# Nanobody variants against the Vibrio phosphorelay protein LuxU

Target, LuxU: MKAVVNTDKIDELSRDIGEENLPMLFSIFIGELVDYAEALANGPTEQSEAEEQLKAISHSLKSSAASFGAERLCEFATRLDARYKTGEPINTDENRETMITCLHITKDEFIKLTE

Starting nanobody, numbered sequentially along the chain: EVQLVESGGGLVQPGGSLTLSCAASGFTFSTSNFAWYRQAPGKKRELVAYISSGGPTNYMDSVKGRFTISRDNAKNSVYLQMNSLRAEDTAVYYCAKLETPSRIALLSGDLYWGQGTLVTVSS

Here is the predicted structure of the unmutated complex.
């Protein structure tokens, strides 16, 4: 199982943008994670709309989770994005619950990083 | 065409206040996310404040408690209230709109920019 956070990526990000800017960016990323978790929990009940929602969130998280070093979340989002691209439906209760759980775990870790 | 027009900059003494405005047009304002950046001479442009379409806000540590970002969906405008200004707040301030809902735009620079408004804090 991948680590929740890749500290080498955090160090790289810190060098690229300056340490003084990290707490704000982490707080903004935490907000993105919260928004996605709420959207999945309260999202559409129609299957094709729910499928599009999970696809869009997974695709977005590939980039943002990778950039912020959220490695476990990035891995799961990448798997869902790849499965969708091969034509497989990804919206199952199992996948939605796993994504929501991973979003919360990642959020909690990044909250610790801003303290 | 996305347009962002900043106003309200000027010369102010330390401890003073200014309100910056950003008038937006050419896109759906109420679903968009905005930020204020600033760039002092010889320095990199830095993120100052962020506001999401839902209302939540974030600030860089050095401006927390002094600056307030806000939005008015009825006027298609974003504001930055700056209080207790210091010499180090001297910069050109830029309004920015995120190109996508993903907050990675704040890192990648996938932003639409205004032309900027100069704030000078000096005795």
């Amino acid at each position: 199982m991948k680590a929740v956070v890749n500290t080498d990526k955090i160090d790289e990000l810190s060098r690229d943008i300056g340490e003084e800017n990290l707490p704000m960016l982490f707080s903004i990323f935490i907000g993105e994670l919260v928004d996605y978790a709420e959207a999945l929990a309260n999202g559409p009940t129609e299957q094709s709309e729910a499928e599009e929602q999970l696809k869009a969130i997974s695709h977005s998280l590939k980039s943002s989770a990778a950039s912020f070093g959220a490695e476990r979340l990035c891995e799961f989002a990448t798997r869902l994005d790849a499965r969708y691209k091969t034509g497989e439906p990804i919206n199952t209760d199992e996948n939605r619950e796993t994504m929501i759980t991973c979003l919360h775990i990642t959020k909690d870790e990044f909250i610790k990083l801003t303290e | 065409e996305v347009q962002l027009v900043e106003s309200g900059g000027g010369l102010v003494q330390p401890g003073g206040s200014l309100t910056l405005s950003c008038a937006a047009s050419g896109f759906t304002f109420s679903t968009s996310n905005f930020a204020w950046y600033r760039q002092a001479p010889g320095k990199k442009r830095e993120l100052v404040a962020y506001i999401s379409s839902g209302g939540p806000t974030n600030y860089m540590d050095s401006v927390k408690g002094r600056f307030t970002i806000s939005r008015d969906n009825a006027k298609n405008s974003v504001y930055l209230q700056m209080n207790s200004l210091r010499a180090e707040d001297t910069a050109v301030y830029y309004c920015a709109k995120l190109e996508t809902p993903s907050r990675i735009a704040l890192l990648s620079g996938d932003l639409y920019w205004g032309q900027g408004t100069l704030v000078t804090v000096s005795s």

All structures and changes in binding were computed predictions, not measurements.

## CDR2 beside target M24 and I28

The first candidate, N58L, sharply lowered predicted affinity relative to its parent, the starting design. Binder N58, in CDR2, had rested against target M24 and I28, whereas the leucine variant could not be placed reliably on the target. The position may prefer a polar side chain despite its hydrophobic neighbours, although the contacts did not show why.

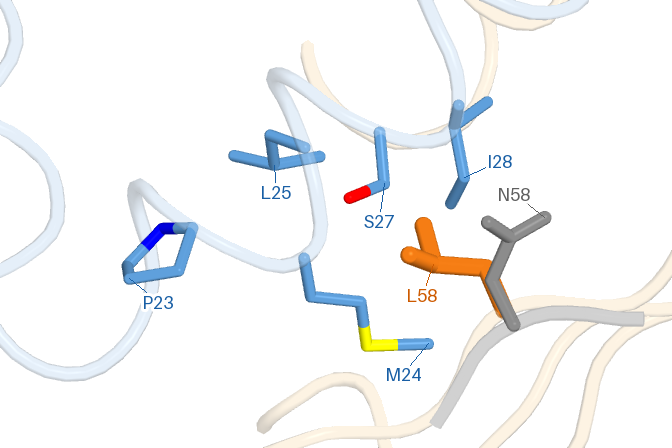
N58L overlaid on the parent's pose near target M24, S27 and I28, with the old side chain gray, the new one orange and target residues blue. These views use one predicted model apiece and draw its polar contacts as dashes; the description keeps to bonds found in a majority of the models.

N58H/Y59L/L106D was predicted to be tolerated, with no clear gain, and the parent was kept. Binder H58 retained target M24 but not I28, and L59 lost the tyrosine's faint contact with M24. In CDR3, L106 had lain against target I28, while D106 only grazed target S67. The binder also adopted a different pose, so these edits were not necessarily harmless in the original arrangement.

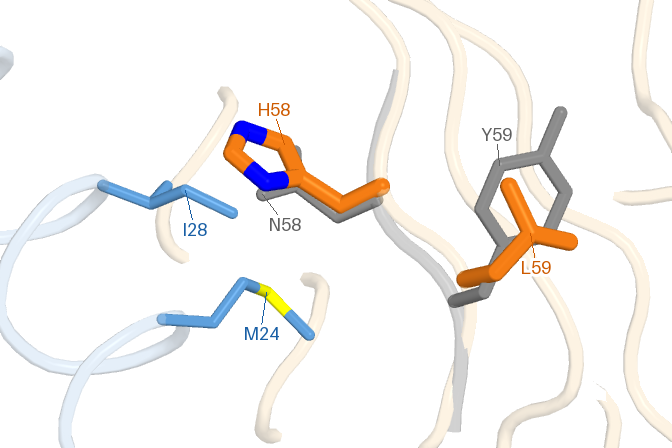
N58H and Y59L near target M24 and I28, with the parent overlaid on the new pose.

## CDR3 and the surface around target E32 and D35

Predicted affinity fell with L111F. Binder L111, in CDR3, had made no consistent contact with the target, and the candidate gave no dependable pose. An indirect effect on the loop was possible, but the contacts offered no explanation.

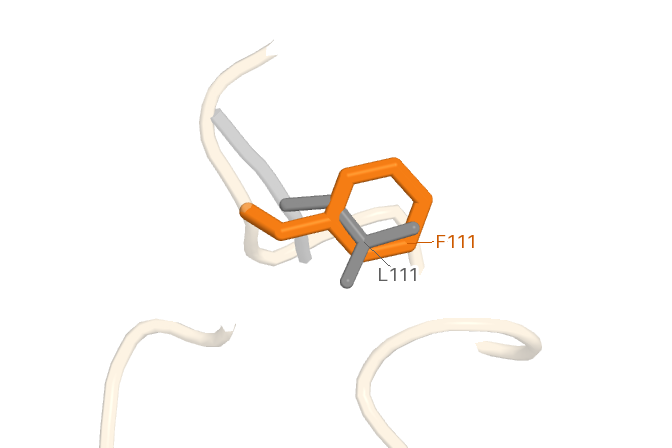
L111F overlaid on the parent's pose, with no target residue near enough to be drawn.

R103S raised predicted affinity, and this candidate became the parent. Binder R103 had leaned on target I28 and E32 and formed a salt bridge with target D35. Serine gave these up, kept the hydrogen bond from its own backbone to E32, and added another through its hydroxyl. Binder L106 also gained contact with target L25, and binder L107 with target S67. A smaller residue probably let CDR3 settle closer to the helices, outweighing the lost charge pair.

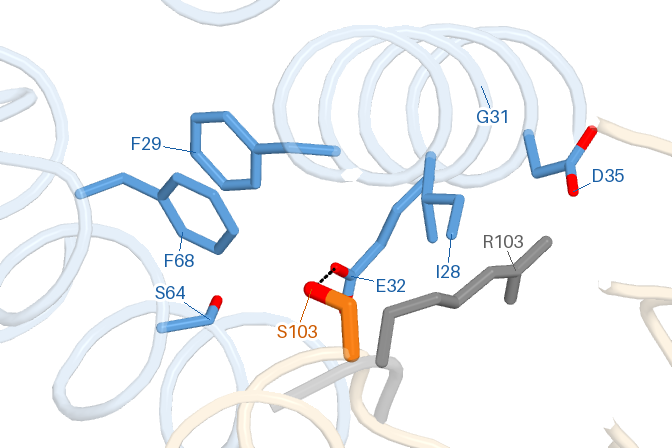
R103S among target I28, F29, E32 and D35.

Y50W/S102H/L107R was predicted to be severely damaging. In the parent, binder Y50 had met target I28, S102 had brushed target E32, S60 and S64, and L107 had sat against target L13, L25, S67 and F68. No reliable pose emerged for the candidate. Placing a charged arginine in that largely hydrophobic patch was a plausible cause, but the three edits could not be separated.

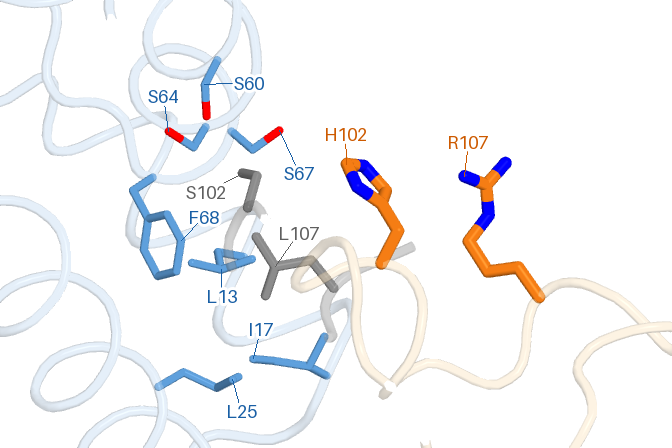
L107R and S102H overlaid on the parent's pose near target L13, L25, S60, S64 and F68.

With P56R, predicted affinity rose, and the edit was carried forward. Binder P56, in CDR2, had scarcely reached target D35. Arginine formed a salt bridge with that aspartate, lay across target G31 and donated a hydrogen bond to the backbone of target I28. Glycine leaves a helix surface open, which probably suited a long side chain able to reach both backbone and carboxylate.

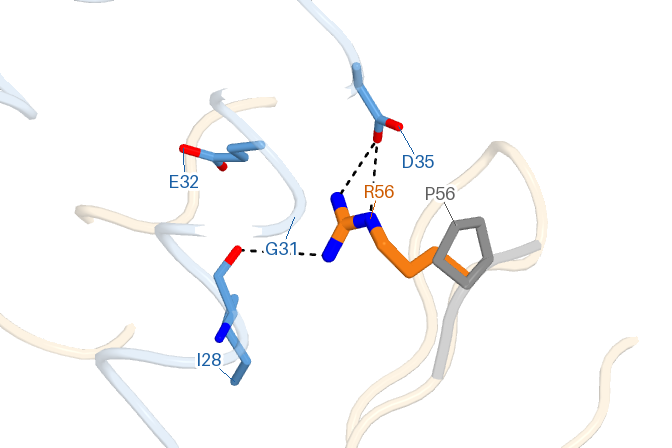
P56R beside target I28, G31, E32 and D35.

## CDR3 along target S63 to F68

S103A/I104A/S108F left predicted affinity about level and was not adopted. Binder A103 kept the backbone hydrogen bond to target E32, lost the hydroxyl bond and gained contact with target F68. Binder I104 had covered target S63, S64 and S67, which alanine only skimmed, while F108 reached S67 from a position that had lacked steady contact. Gains may have offset losses, and the hydroxyl at 103 appeared dispensable in this combination.

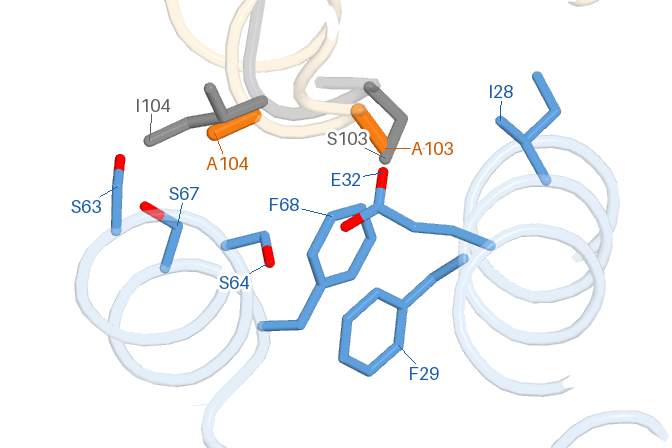
S103A and I104A near target E32, S63, S64, S67 and F68.

A large fall in predicted affinity followed Y50W/S103H/I104T. Binder W50 still met target I28, but H103 pressed against target I28 and E32 without either of the serine's hydrogen bonds. Binder T104 made only glancing contact with target S63 and S67, where isoleucine had fitted more closely. The result was consistent with a preference for small residues at 103, though either accompanying edit could have been responsible.

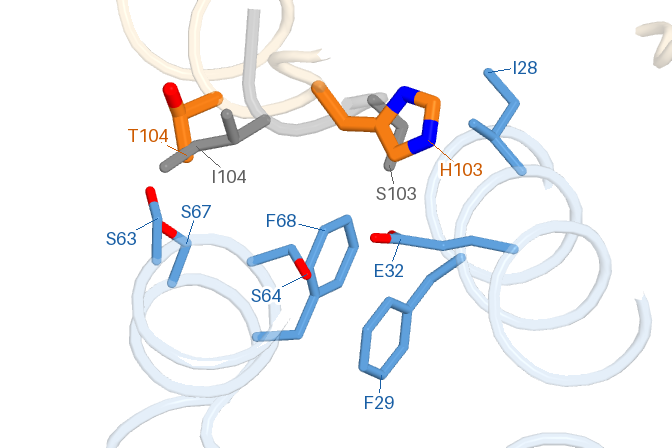
S103H and I104T near target I28, E32, S63 and S67.

R56Y/I104H/L107M was predicted to be damaging. Binder Y56 stayed over target G31 and bonded to the backbone of target S27 instead of I28, but the D35 salt bridge was gone. Binder M107 kept target L13, S67 and F68 while losing I17 and L25. Binder H104 gained a hydrogen bond to target S67, S102 gained one to the backbone of target S60, and N58 met target M24. These additions apparently did not repay the lost charge pairing and hydrophobic contact.

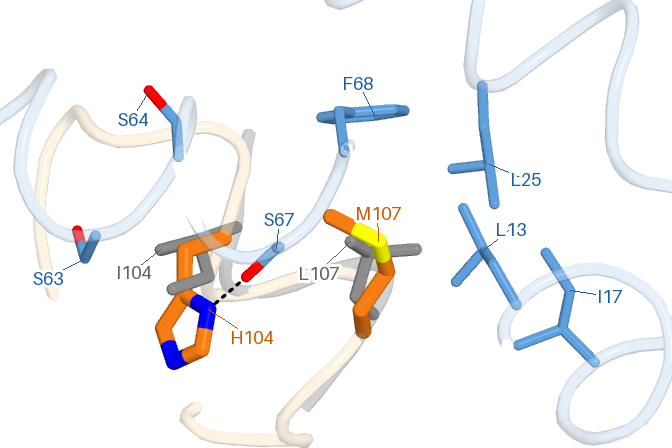
L107M and I104H near target L13, I17, L25, S67 and F68.

## CDR2 and CDR3 around target I28, D35 and S60

Y50R lowered predicted affinity. Arginine touched target I28 as the tyrosine had, yet binder I104 and L107 both lost contact with target S67. A flexible, charged side chain was probably a poorer partner for isoleucine than the tyrosine ring, and it may have changed how CDR3 sat.

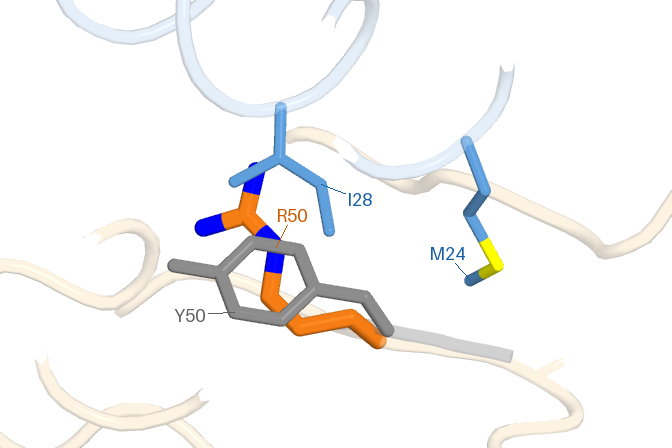
Y50R beside target M24 and I28.

For R56K, predicted affinity fell. Lysine preserved the salt bridge and lay against target D35, and binder N58 gained contact with target M24. However, the arginine's contact with target G31 and its hydrogen bond to the I28 backbone disappeared. Positive charge alone therefore seemed insufficient, perhaps because a broad guanidinium group can engage more of the helix than a single amine.

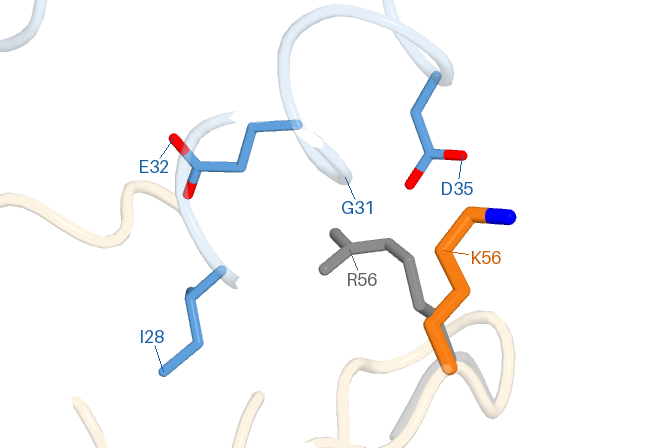
R56K beside target I28, G31, E32 and D35.

Y50G/R56K/S102D caused a steep drop in predicted affinity. The candidate had no trustworthy pose, so its contacts could not be assessed. R56K had already been unfavorable alone. In addition, glycine removed the ring that had covered target I28, and aspartate put a negative charge at a position near target E32. Either change could have deepened the loss.

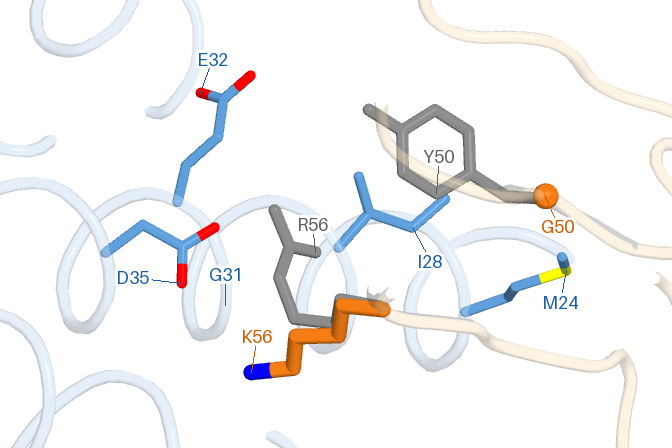
R56K and Y50G overlaid on the parent's pose near target M24, I28, G31 and D35.

S52N/S102N/I104L was predicted to be advantageous, and all three edits joined P56R and R103S in the parent. Binder S52 had lacked a steady partner, whereas N52 formed a hydrogen bond with target D35. Binder N102 replaced the serine's marginal contacts with hydrogen bonds to the backbone of target S60 and the side chains of S60 and S63. Binder L104 only brushed target S63 and S67, making less contact than isoleucine. The longer reach of the two amides was the likeliest benefit, although no edit was isolated here.

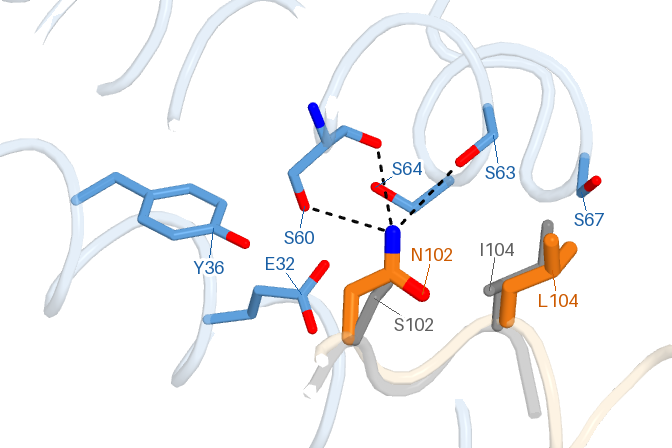
S102N and I104L near target E32, Y36, S60, S63 and S67.

On its own, Y50W was predicted to be highly damaging. Tryptophan maintained the contact with target I28, but binder L107 lost target L25. The larger ring may have disturbed the seating of CDR3 on the hydrophobic patch. This edit could thus have accounted for much of the loss in the two earlier candidates that contained it, which weakened the case against their other edits.

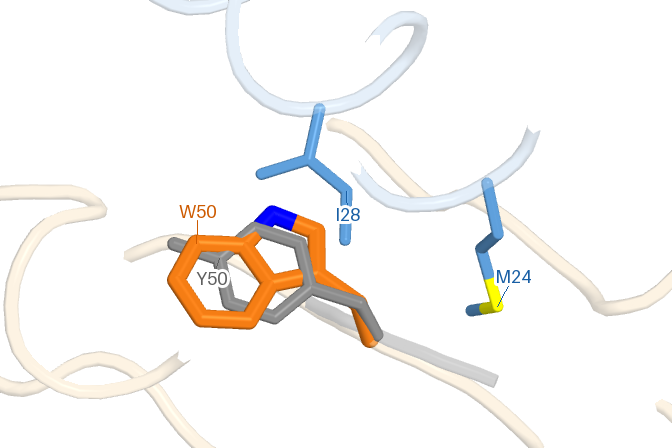
Y50W beside target M24 and I28.

## Loop positions near target S27 and S60

Y59F made no appreciable difference to predicted affinity, and the parent was retained. Both rings made only slight contact with target M24, suggesting that the tyrosine hydroxyl contributed little at this edge of the interface.

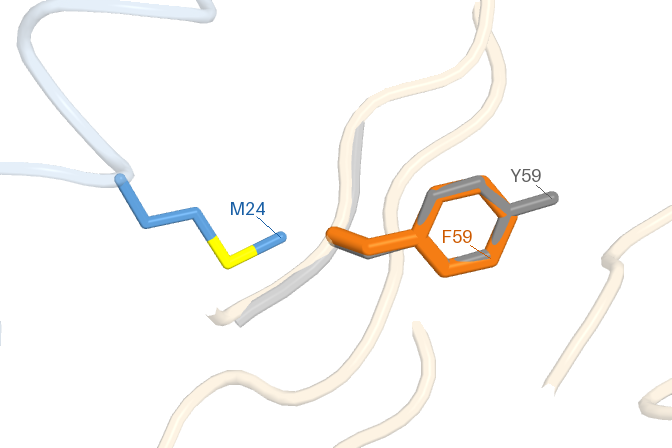
Y59F beside target M24.

P101G was predicted to be tolerated but was not carried forward. Neither residue at this CDR3 position contacted the target consistently. Glycine allows much more backbone freedom than proline, so the loop apparently did not depend on rigidity here.

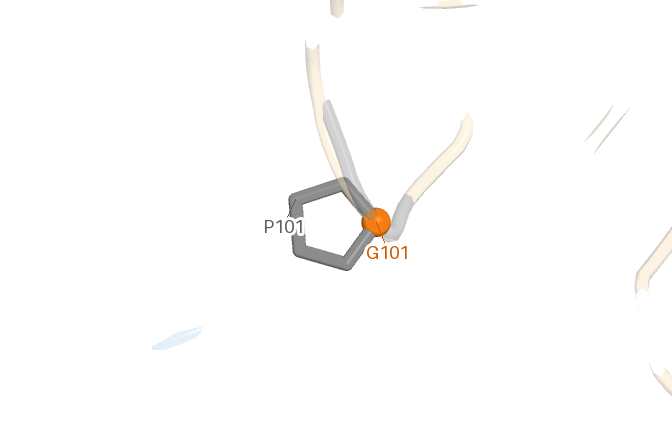
P101G, with no target residue near enough to be drawn.

Predicted affinity held steady with N58Q, and asparagine was kept. In this parent, binder N58 formed hydrogen bonds with the backbone and side chain of target S27 and rested on target I28. Glutamine lay against both residues without those bonds. A modest polar side chain therefore seemed sufficient even without the exact bonding pattern.

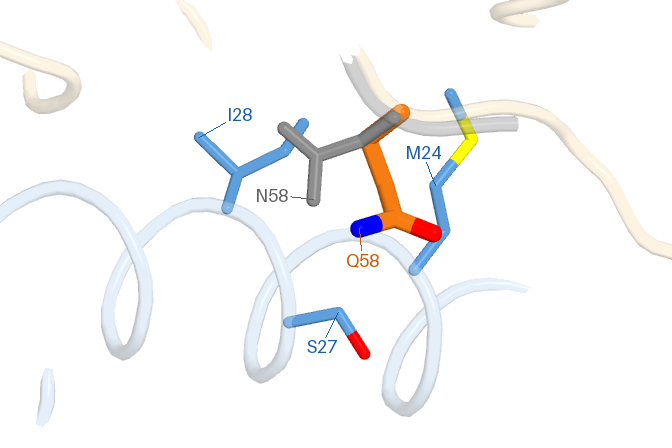
N58Q beside target M24, S27 and I28.

N102P greatly reduced predicted affinity. Proline touched target E32 but made none of the asparagine's hydrogen bonds to target S60 and S63. Binder N58 also exchanged its bonds to target S27 for simple contact, and new contacts from binder S103 to target F29 and F68 did not compensate. The result supported a role for the polar network at 102, though proline may also have distorted the loop.

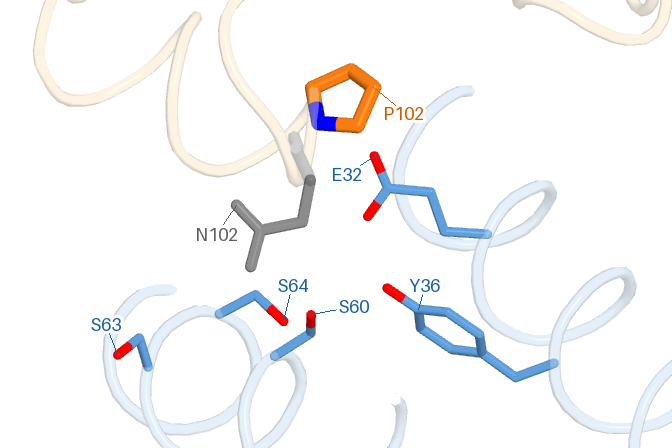
N102P among target E32, Y36, S60, S63 and S64.

N58Y was predicted to be damaging. Tyrosine lay against target S27 and I28 without the asparagine's hydrogen bonds. Elsewhere, binder R56 lost contact with target G31, and binder N102 lost its bond to target S63. Because glutamine had shed the same S27 bonds without penalty, the bulky, less polar ring and the shifts accompanying it were the more probable cause.

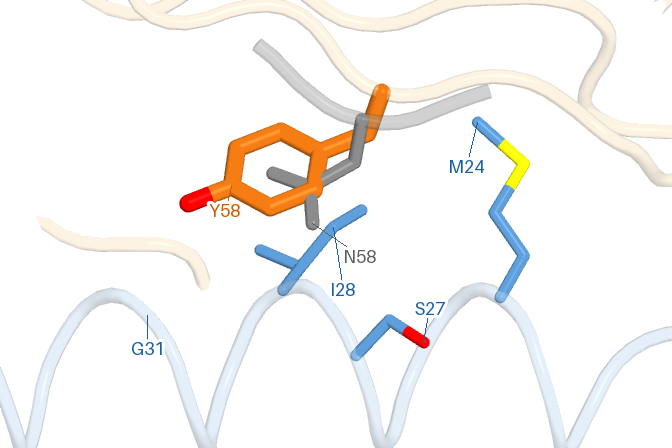
N58Y beside target M24, S27, I28 and G31.

## The interface as a whole

The best candidate was S52N/P56R/S102N/R103S/I104L. Its predicted affinity was far above that of the starting design, and its interface was modelled with confidence.

Final sequence: EVQLVESGGGLVQPGGSLTLSCAASGFTFSTSNFAWYRQAPGKKRELVAYINSGGRTNYMDSVKGRFTISRDNAKNSVYLQMNSLRAEDTAVYYCAKLETPNSLALLSGDLYWGQGTLVTVSS

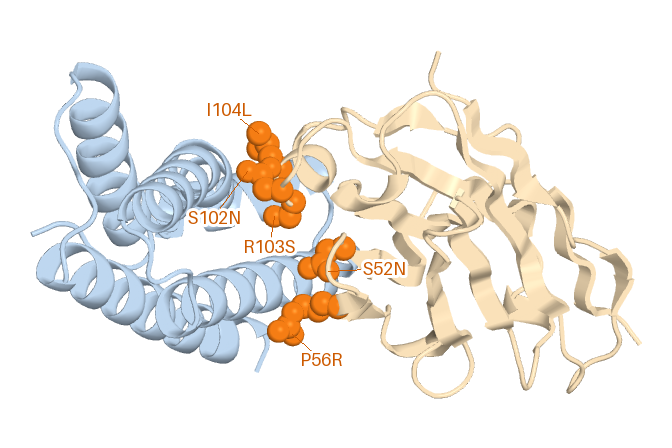
The final complex, with the target pale blue, the binder pale orange and side chains that differ from the start shown as orange spheres.

The predictions favored a binder that covered LuxU's hydrophobic patch and bonded to the polar groups around it. Binder L106 and L107 together covered target L13, L25, I28 and F68, while framework L47 met target M24, though none of these leucines was edited alone. Against target I28, tyrosine was preferred at binder position 50 over both tryptophan and arginine.

Among the polar contacts, the predictions favored arginine at binder position 56, lying across target G31 and pairing with D35, and a small residue such as serine at 103 beside target E32. Asparagines at 52 and 102, introduced together, reached target D35 and the S60 and S63 hydroxyls, respectively. An amide at 58 suited target S27 and I28. Binder positions 59 and 101 accepted the changes tried.

The predictions argued against leucine or tyrosine at binder position 58, lysine at 56, proline at 102, arginine at 103 and phenylalanine at 111. They also cautioned against judging an edit only by its nearest partner, since several unfavorable replacements kept their local contact while loosening others across the interface.